The target is a FlgD Ig-like domain-containing protein from Streptomyces.

Target sequence: MALDTRNDYEPDEKPSFRMRATNTSSTHCKADFGPKAAVLTIQNDSAEVVWSSKDCPRPGQDLVLNVPAKSAISHTVEWDRTRSEPKCATPPAGRVPAGTYLVELRFPGEPVKPQSFVLKKG

Starting binder sequence: SELGQAHNLAELLLLILKKVKKAQDEGKKPDLASTKWFIAMAKEALSKMSNEKAMNMVSRLIKIGERVYSRGGATKKDIEEVEKITAE

The two are predicted to dock like this:
Amino acid sequence: MALDTRNDYEPDEKPSFRMRATNTSSTHCKADFGPKAAVLTIQNDSAEVVWSSKDCPRPGQDLVLNVPAKSAISHTVEWDRTRSEPKCATPPAGRVPAGTYLVELRFPGEPVKPQSFVLKKG
Amino acid sequence: SELGQAHNLAELLLLILKKVKKAQDEGKKPDLASTKWFIAMAKEALSKMSNEKAMNMVSRLIKIGERVYSRGGATKKDIEEVEKITAE
């Protein structure tokens, strides 16, 4: 499992996080890209969590996909730069400020995958 | 560029260590999984570098990461050392 994102984003761009599952075996397998199985968490440069994919997943967002033998598939999550709160609590309004952010992908049985990115000033 | 890559790695480690330190400051056991991944990724990057300044920067980042991982936590000094590298 790999996590890709751009180094920086302009104010009018949504950050995107591409998750890639590679099947090196001779049999097909399944990858769960659902928001609670492949958990993305974003923190600001003060180590405060601003958003997580598990906080308020929309119904029907479960996404178990087949990965053919000796192949790879990907799934991309876009973030609208707004905060989230656990259990769908109401978050602070507005977009997060410009600055440097840490995104981490947590997936069961895989190493945590950290990446950094910059939200440029408007 | 290799210098740009070294700066990106420094910024990433800075964010990781701030997360580790915040957990410690809150009385929680820090999660070192991203630190472990960083060490492996930075060593891979270093093995492909030829620029002397970039190699020096990444080597120093690896040493800091390994020290943090071995100790089981980050100190203010560790964070300050990484901050100096980001400014280079």

All structures here are computed, and so is every verdict on whether a change strengthens, weakens or preserves binding; nothing was measured.

## Design 1: Gln5Glu

For binding to the target, Gln5Glu is predicted to be beneficial. Position 5 is near the start of the binder's first helix, and neither the glutamine nor the glutamate makes a steady contact with the target, so the contacts don't explain the gain. A negative charge near a helix's N-terminus often stabilizes it, which may be what helps here. This design becomes the parent, the best so far and the one the next change is made on.

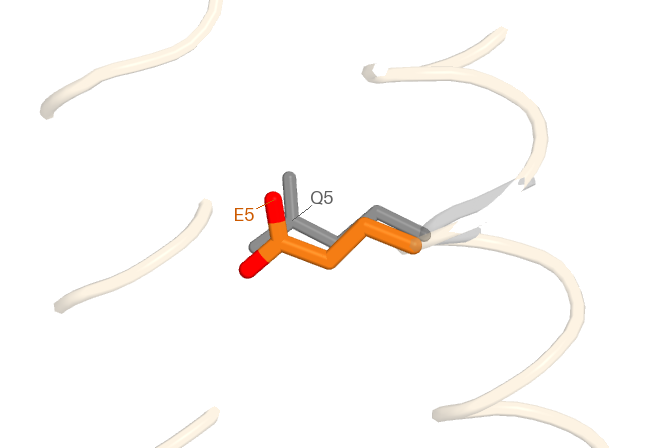
Gln5Glu, with the old side chain in gray and the new one in orange; target residues, blue in these close-ups, are too far away to be drawn here. Here and below, any dashes link polar atoms that lie close in one sampled model; only those that persist from model to model count as bonds in the text.

## Design 2: Asn8Tyr

The model's verdict on Asn8Tyr is impaired binding. The binder's Asn8, in the first helix, only grazes the target's Asn7 and Ser116. Tyrosine reaches farther, hydrogen bonding to Gln115 and to the backbone of Ser116. On paper that looks like progress, but new hydrogen bonds must repay the cost of displacing water and fitting in a bulky ring, and perhaps these don't. Asn8 stays.

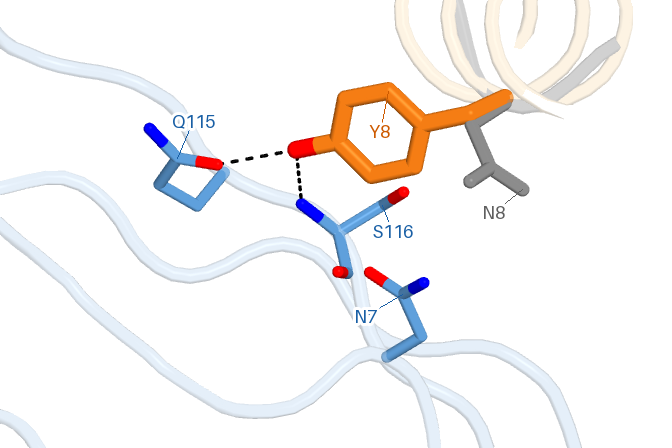
Asn8Tyr with the target's Asn7, Gln115 and Ser116.

## Design 3: Ile16Thr

Relative to the parent, Ile16Thr is expected to bind far worse. From the first helix, the binder's Ile16 packs against the target's Pro114. Threonine is also beta-branched, but it is shorter and polar, and it loses the proline while only brushing Leu102. Elsewhere, the binder's Asn8 gains a hydrogen bond to the target's Asn7 and its Leu15 meets Tyr101, without rescuing the design. The likely lesson is that the proline ring needs nonpolar cover, so Ile16 is kept.

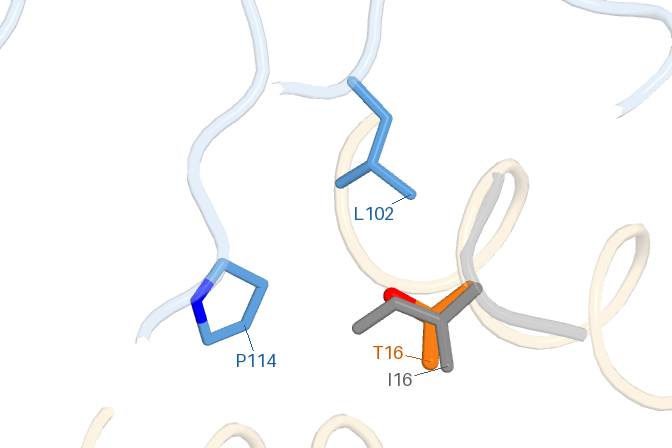
Ile16Thr with the target's Leu102 and Pro114.

## Design 4: Leu15Tyr

With Leu15Tyr present, predicted binding is greatly diminished. Leu15, on the binder's first helix, nestles among the target's Asp45, Thr100, Leu102 and Ser116. The tyrosine variant can't be placed on the target with confidence, so there are no new contacts to interpret. My reading is that a space that suits leucine is too tight for a long, rigid ring tipped with a hydroxyl. The parent is unchanged.

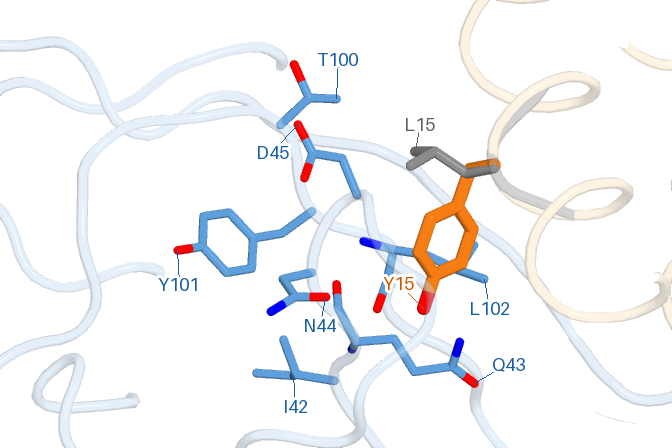
Leu15Tyr laid onto the parent's pose, with target residues including Asp45, Thr100, Tyr101 and Leu102.

## Design 5: Lys19Gln

Lys19Gln appears highly detrimental to binding in the prediction. The binder's Lys19, a turn farther along the first helix, lies against the target's Gln43 and Glu104 and forms a salt bridge with the latter. It is also close to the positive Arg106, so a neutral side chain might seem a relief. With glutamine, though, no reliable binding pose emerges. The attraction to Glu104 probably outweighs any repulsion from Arg106, and the lysine stays.

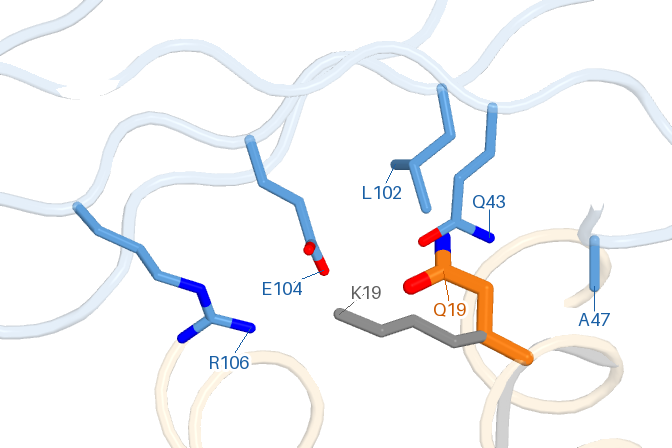
Lys19Gln laid onto the parent's pose, with target residues including Gln43, Glu104 and Arg106.

## Design 6: Glu11Ala

Where binding is concerned, Glu11Ala is computed to be beneficial. Glu11, in the binder's first helix, makes only glancing contact with the target's Thr100, and alanine has no steady contact at all. The binder's Asn8, meanwhile, picks up a hydrogen bond to the target's Asn7. That bond also appeared with Ile16Thr, so I wouldn't lean on it alone. Shedding a charge that has no partner at the rim of the interface may be the benefit. Ala11 joins Glu5 in the new parent.

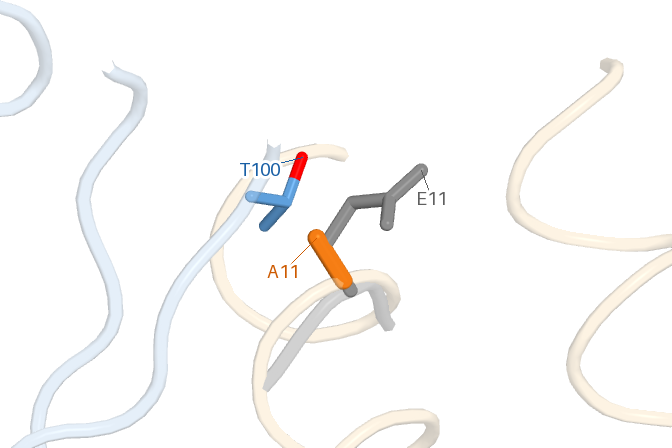
Glu11Ala with the target's Thr100.

## Design 7: Ser34Phe

For Ser34Phe, the model returns severely impaired binding. Ser34 sits in the binder's second helix, where it hydrogen bonds to the target's Glu104 and rests against Pro114. Phenylalanine has no hydroxyl to offer the glutamate and needs much more room, and the resulting complex is too uncertain to read. Lost bonding and crowding are both plausible causes, and this change can't separate them. It is dropped.

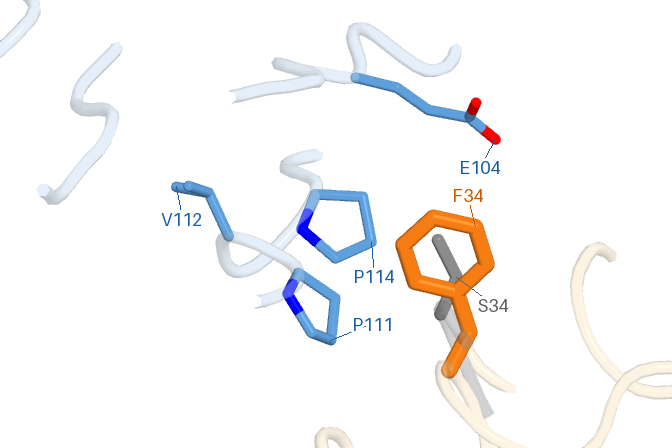
Ser34Phe with the target's Glu104, Pro111, Val112 and Pro114.

## Design 8: Ala33Ile

Compared with the parent, Ala33Ile is predicted to bind much more weakly. The binder's Ala33, in the second helix, packs against Val112 in a target loop. Isoleucine touches both Val112 and Pro111, but the binder's Trp37 loses its own contact with Pro111. That trade suggests the larger side chain disturbs how the helix seats against the loop. Isoleucine also favors a helix less than alanine does. Ala33 is retained.

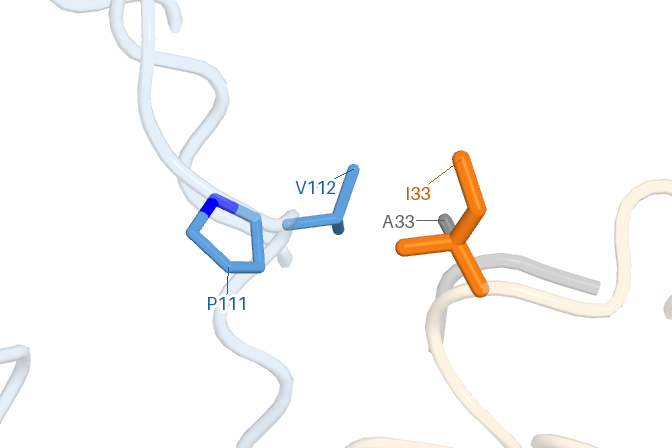
Ala33Ile with the target's Pro111 and Val112.

## Design 9: Ser34Trp

In the presence of Ser34Trp, modelled binding falls sharply. The binder again gives up the serine that bonds to the target's Glu104 and touches Pro114, and as with phenylalanine, no trustworthy pose results. Tryptophan does have an NH that could donate a hydrogen bond, but it sits on a large ring, far from where the serine hydroxyl would be. Together, the two aromatic variants suggest there is little spare room here. Ser34 stays.

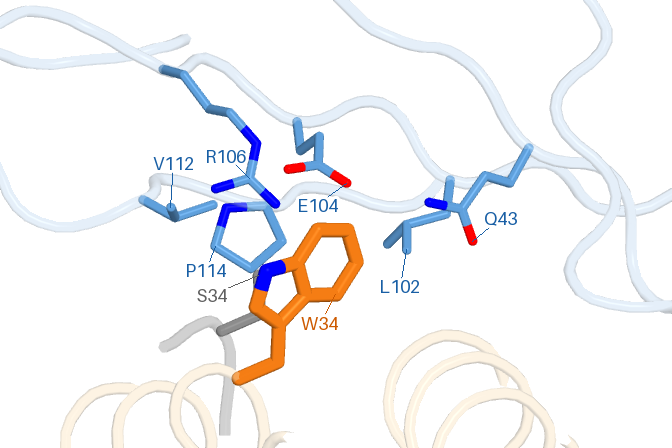
Ser34Trp with target residues including Leu102, Glu104, Arg106 and Pro114.

## Design 10: Trp37Asp

Trp37Asp looks strongly detrimental to predicted binding. Trp37, on the binder's second helix, spreads across the target's Pro111, Lys113 and Pro114. Aspartate might be imagined pairing with Lys113, but the model finds no convincing arrangement of the two proteins. A short, charged side chain is probably a poor match for proline rings and backbone carbonyls, since it is costly to strip of water and has no hydrogen to donate. The change is not kept.

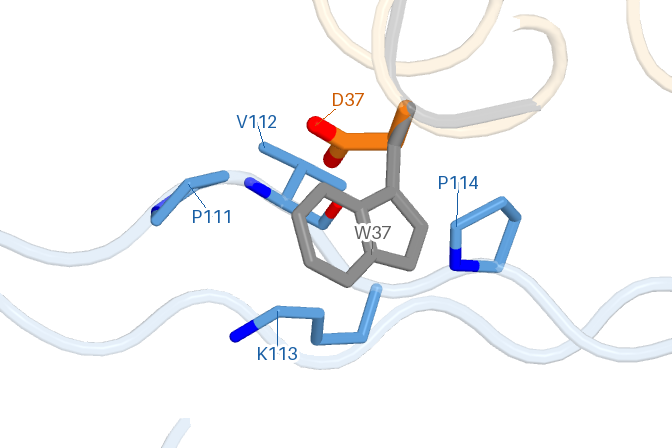
Trp37Asp laid onto the parent's pose, with the target's Pro111, Val112, Lys113 and Pro114.

## Design 11: Trp37Ser

For binding to the target, Trp37Ser is predicted to be an improvement. Serine gives up the tryptophan's contacts with the target's Pro111 and Lys113, but still packs against Pro114 and adds a hydrogen bond to the backbone of Val112. The binder's Met41, a turn along the same helix, now reaches Pro114 too.

So losing the big ring was evidently not the whole problem with aspartate. A small, neutral hydrogen bond donor may let the helix settle more snugly around the proline. Ser37 goes into the parent alongside Glu5 and Ala11.

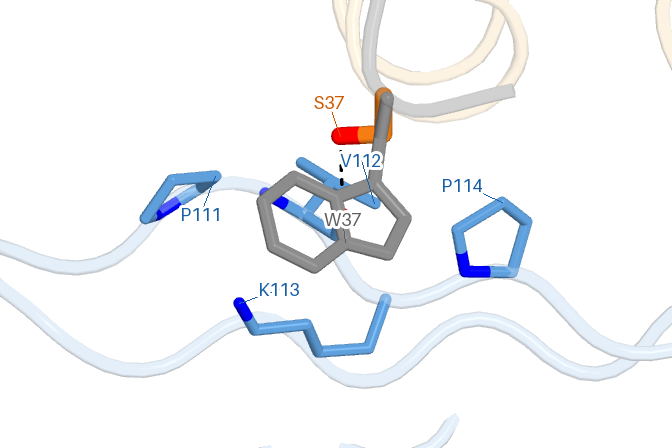
Trp37Ser with the target's Pro111, Val112, Lys113 and Pro114.

## Design 12: Leu12Asn

The model reports impaired binding for Leu12Asn. Leu12, in the binder's first helix, lies along the target strand formed by Pro114, Gln115 and Ser116. Asparagine replaces that packing with hydrogen bonds, one to the backbone of Pro114 and another, involving backbone, with Ser116. The binder's Leu15 also gains a backbone hydrogen bond with the target's Gln43, and its Ile16 meets Leu102. These additions apparently don't make up for leucine's nonpolar fit, and Leu12 remains.

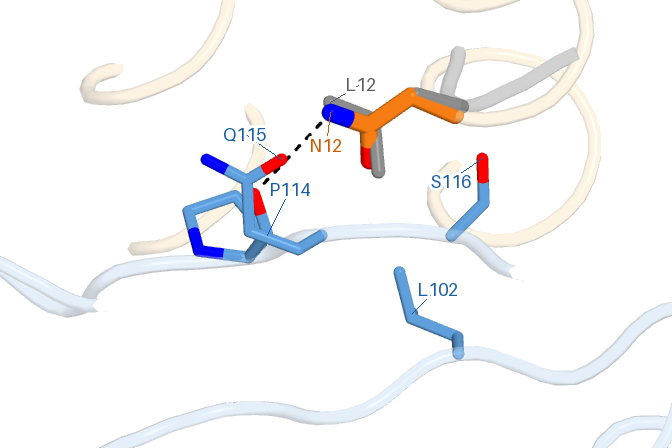
Leu12Asn with the target's Leu102, Pro114, Gln115 and Ser116.

## Design 13: Leu15Tyr on the current parent

Against a parent that now carries Ala11 and Ser37, Leu15Tyr is expected to bind far worse. Here the binder's Leu15 contacts the target's Asp45, Thr100, Tyr101 and Leu102, a slightly different set from before. Tyrosine once more leaves the binder without a dependable pose. Seeing this in two backgrounds strengthens the inference that the ring itself doesn't fit. Leucine is kept.

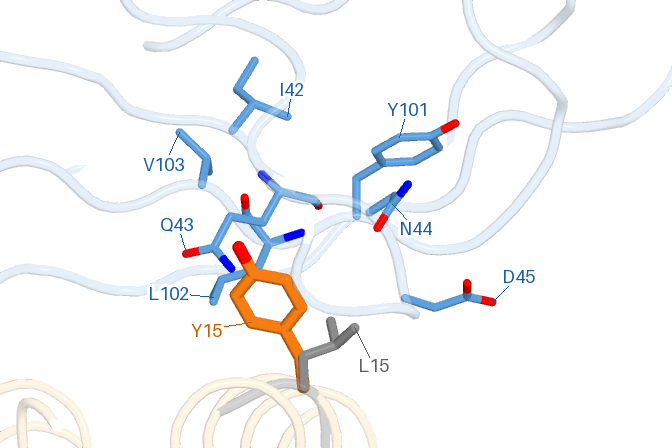
Leu15Tyr laid onto the current parent's pose, with target residues including Gln43, Asp45, Tyr101 and Leu102.

## Design 14: Ala11His

With Ala11His in place, predicted binding is essentially unaffected. The binder's Ala11 just skims the target's Ser116, and histidine makes no lasting contact. Since the larger residue does about as well, the earlier gain from Glu11Ala probably wasn't about making room. Removing the negative charge fits both results better. With no clear advantage to histidine, the parent keeps alanine.

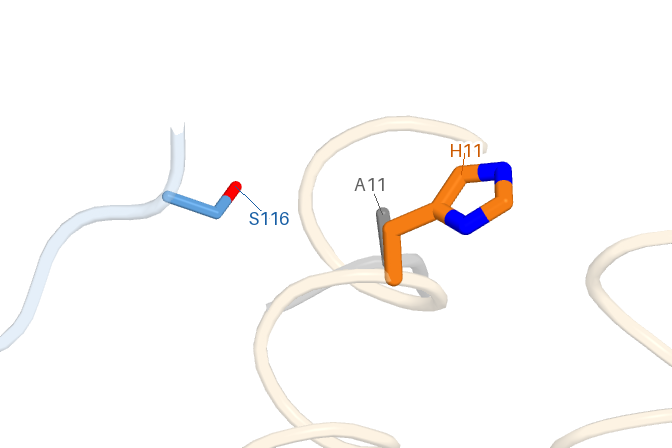
Ala11His with the target's Ser116.

## Design 15: Leu12Phe

Leu12Phe comes out of the prediction as very detrimental to binding. Phenylalanine preserves the nonpolar character of the binder's Leu12, yet the packing along the target's Pro114, Gln115 and Ser116 gives way to a pose too uncertain to interpret. Taken with the milder loss from asparagine, which is close to leucine in shape, this suggests that shape matters here as well as hydrophobicity. The change is discarded.

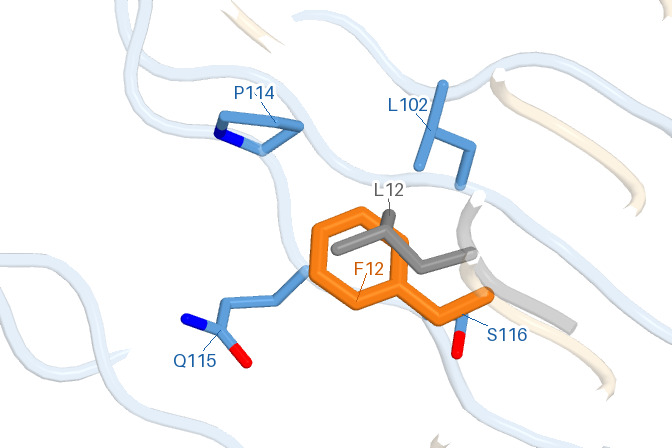
Leu12Phe with the target's Leu102, Pro114, Gln115 and Ser116.

## Design 16: Ser37Asn

Relative to the parent, Ser37Asn is computed to bind far worse. Asparagine on the binder's second helix keeps the hydrogen bond to the backbone of the target's Val112 but loses the packing against Pro114, so that bond alone is not enough. Of the residues tried here, tryptophan and serine both pack on the proline, while asparagine doesn't and aspartate gives no usable pose. Serine probably does best because it manages both packing and bonding, and it stays.

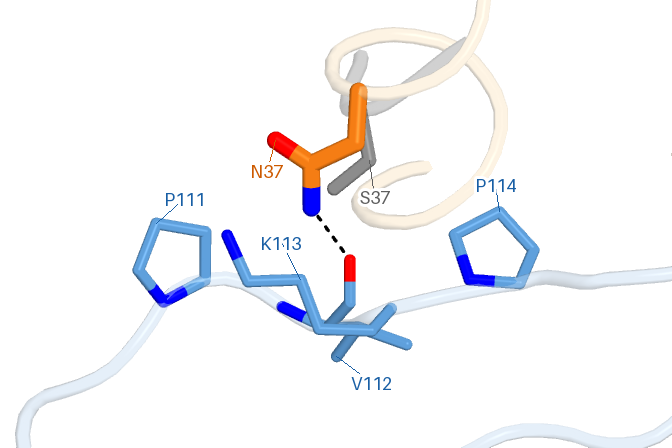
Ser37Asn with the target's Pro111, Val112, Lys113 and Pro114.

## What the target wants from a binder

The best design overall is design 11, carrying Gln5Glu, Glu11Ala and Trp37Ser. It is predicted to bind far better than the starting binder, with a confidently modelled interface.

Final binder sequence: SELGEAHNLAALLLLILKKVKKAQDEGKKPDLASTKSFIAMAKEALSKMSNEKAMNMVSRLIKIGERVYSRGGATKKDIEEVEKITAE

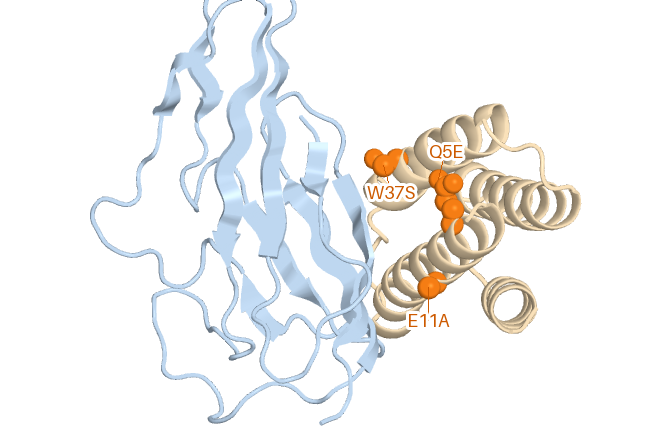
The final complex, with the target in pale blue, the binder in pale orange and the side chains that differ from the start as orange spheres.

The predictions favor a binder that surrounds the target's Pro114, here with Leu12 and Ile16 from the first helix and Ser34, Ser37 and Met41 from the second. On the first helix they favor medium-sized aliphatic side chains at positions 12 and 16, and at 15, where leucine fits against the target's Asp45, Thr100, Tyr101 and Leu102.

The main polar anchor appears to be the target's Glu104, which takes a salt bridge from the binder's Lys19 and a hydrogen bond from its Ser34. The binder's Asp31 also pairs with the target's Arg106, its Lys22 bonds to the backbone of Ala47 and its Asn8 to Asn7, though the value of these contacts was not tested in isolation.

On the second helix, the predictions favor small residues: alanine at 33 against the target's Val112, and serines at 34 and 37. Away from the core, they prefer glutamate to glutamine at 5, and alanine or histidine to glutamate at 11.

They disfavor aromatic rings at binder positions 8, 12, 15 and 34, added bulk at 33, polar replacements at 12 and 16, loss of the charge at 19, and aspartate or asparagine at 37. In these models, an extra hydrogen bond does not pay when it comes at the expense of close packing on Pro114.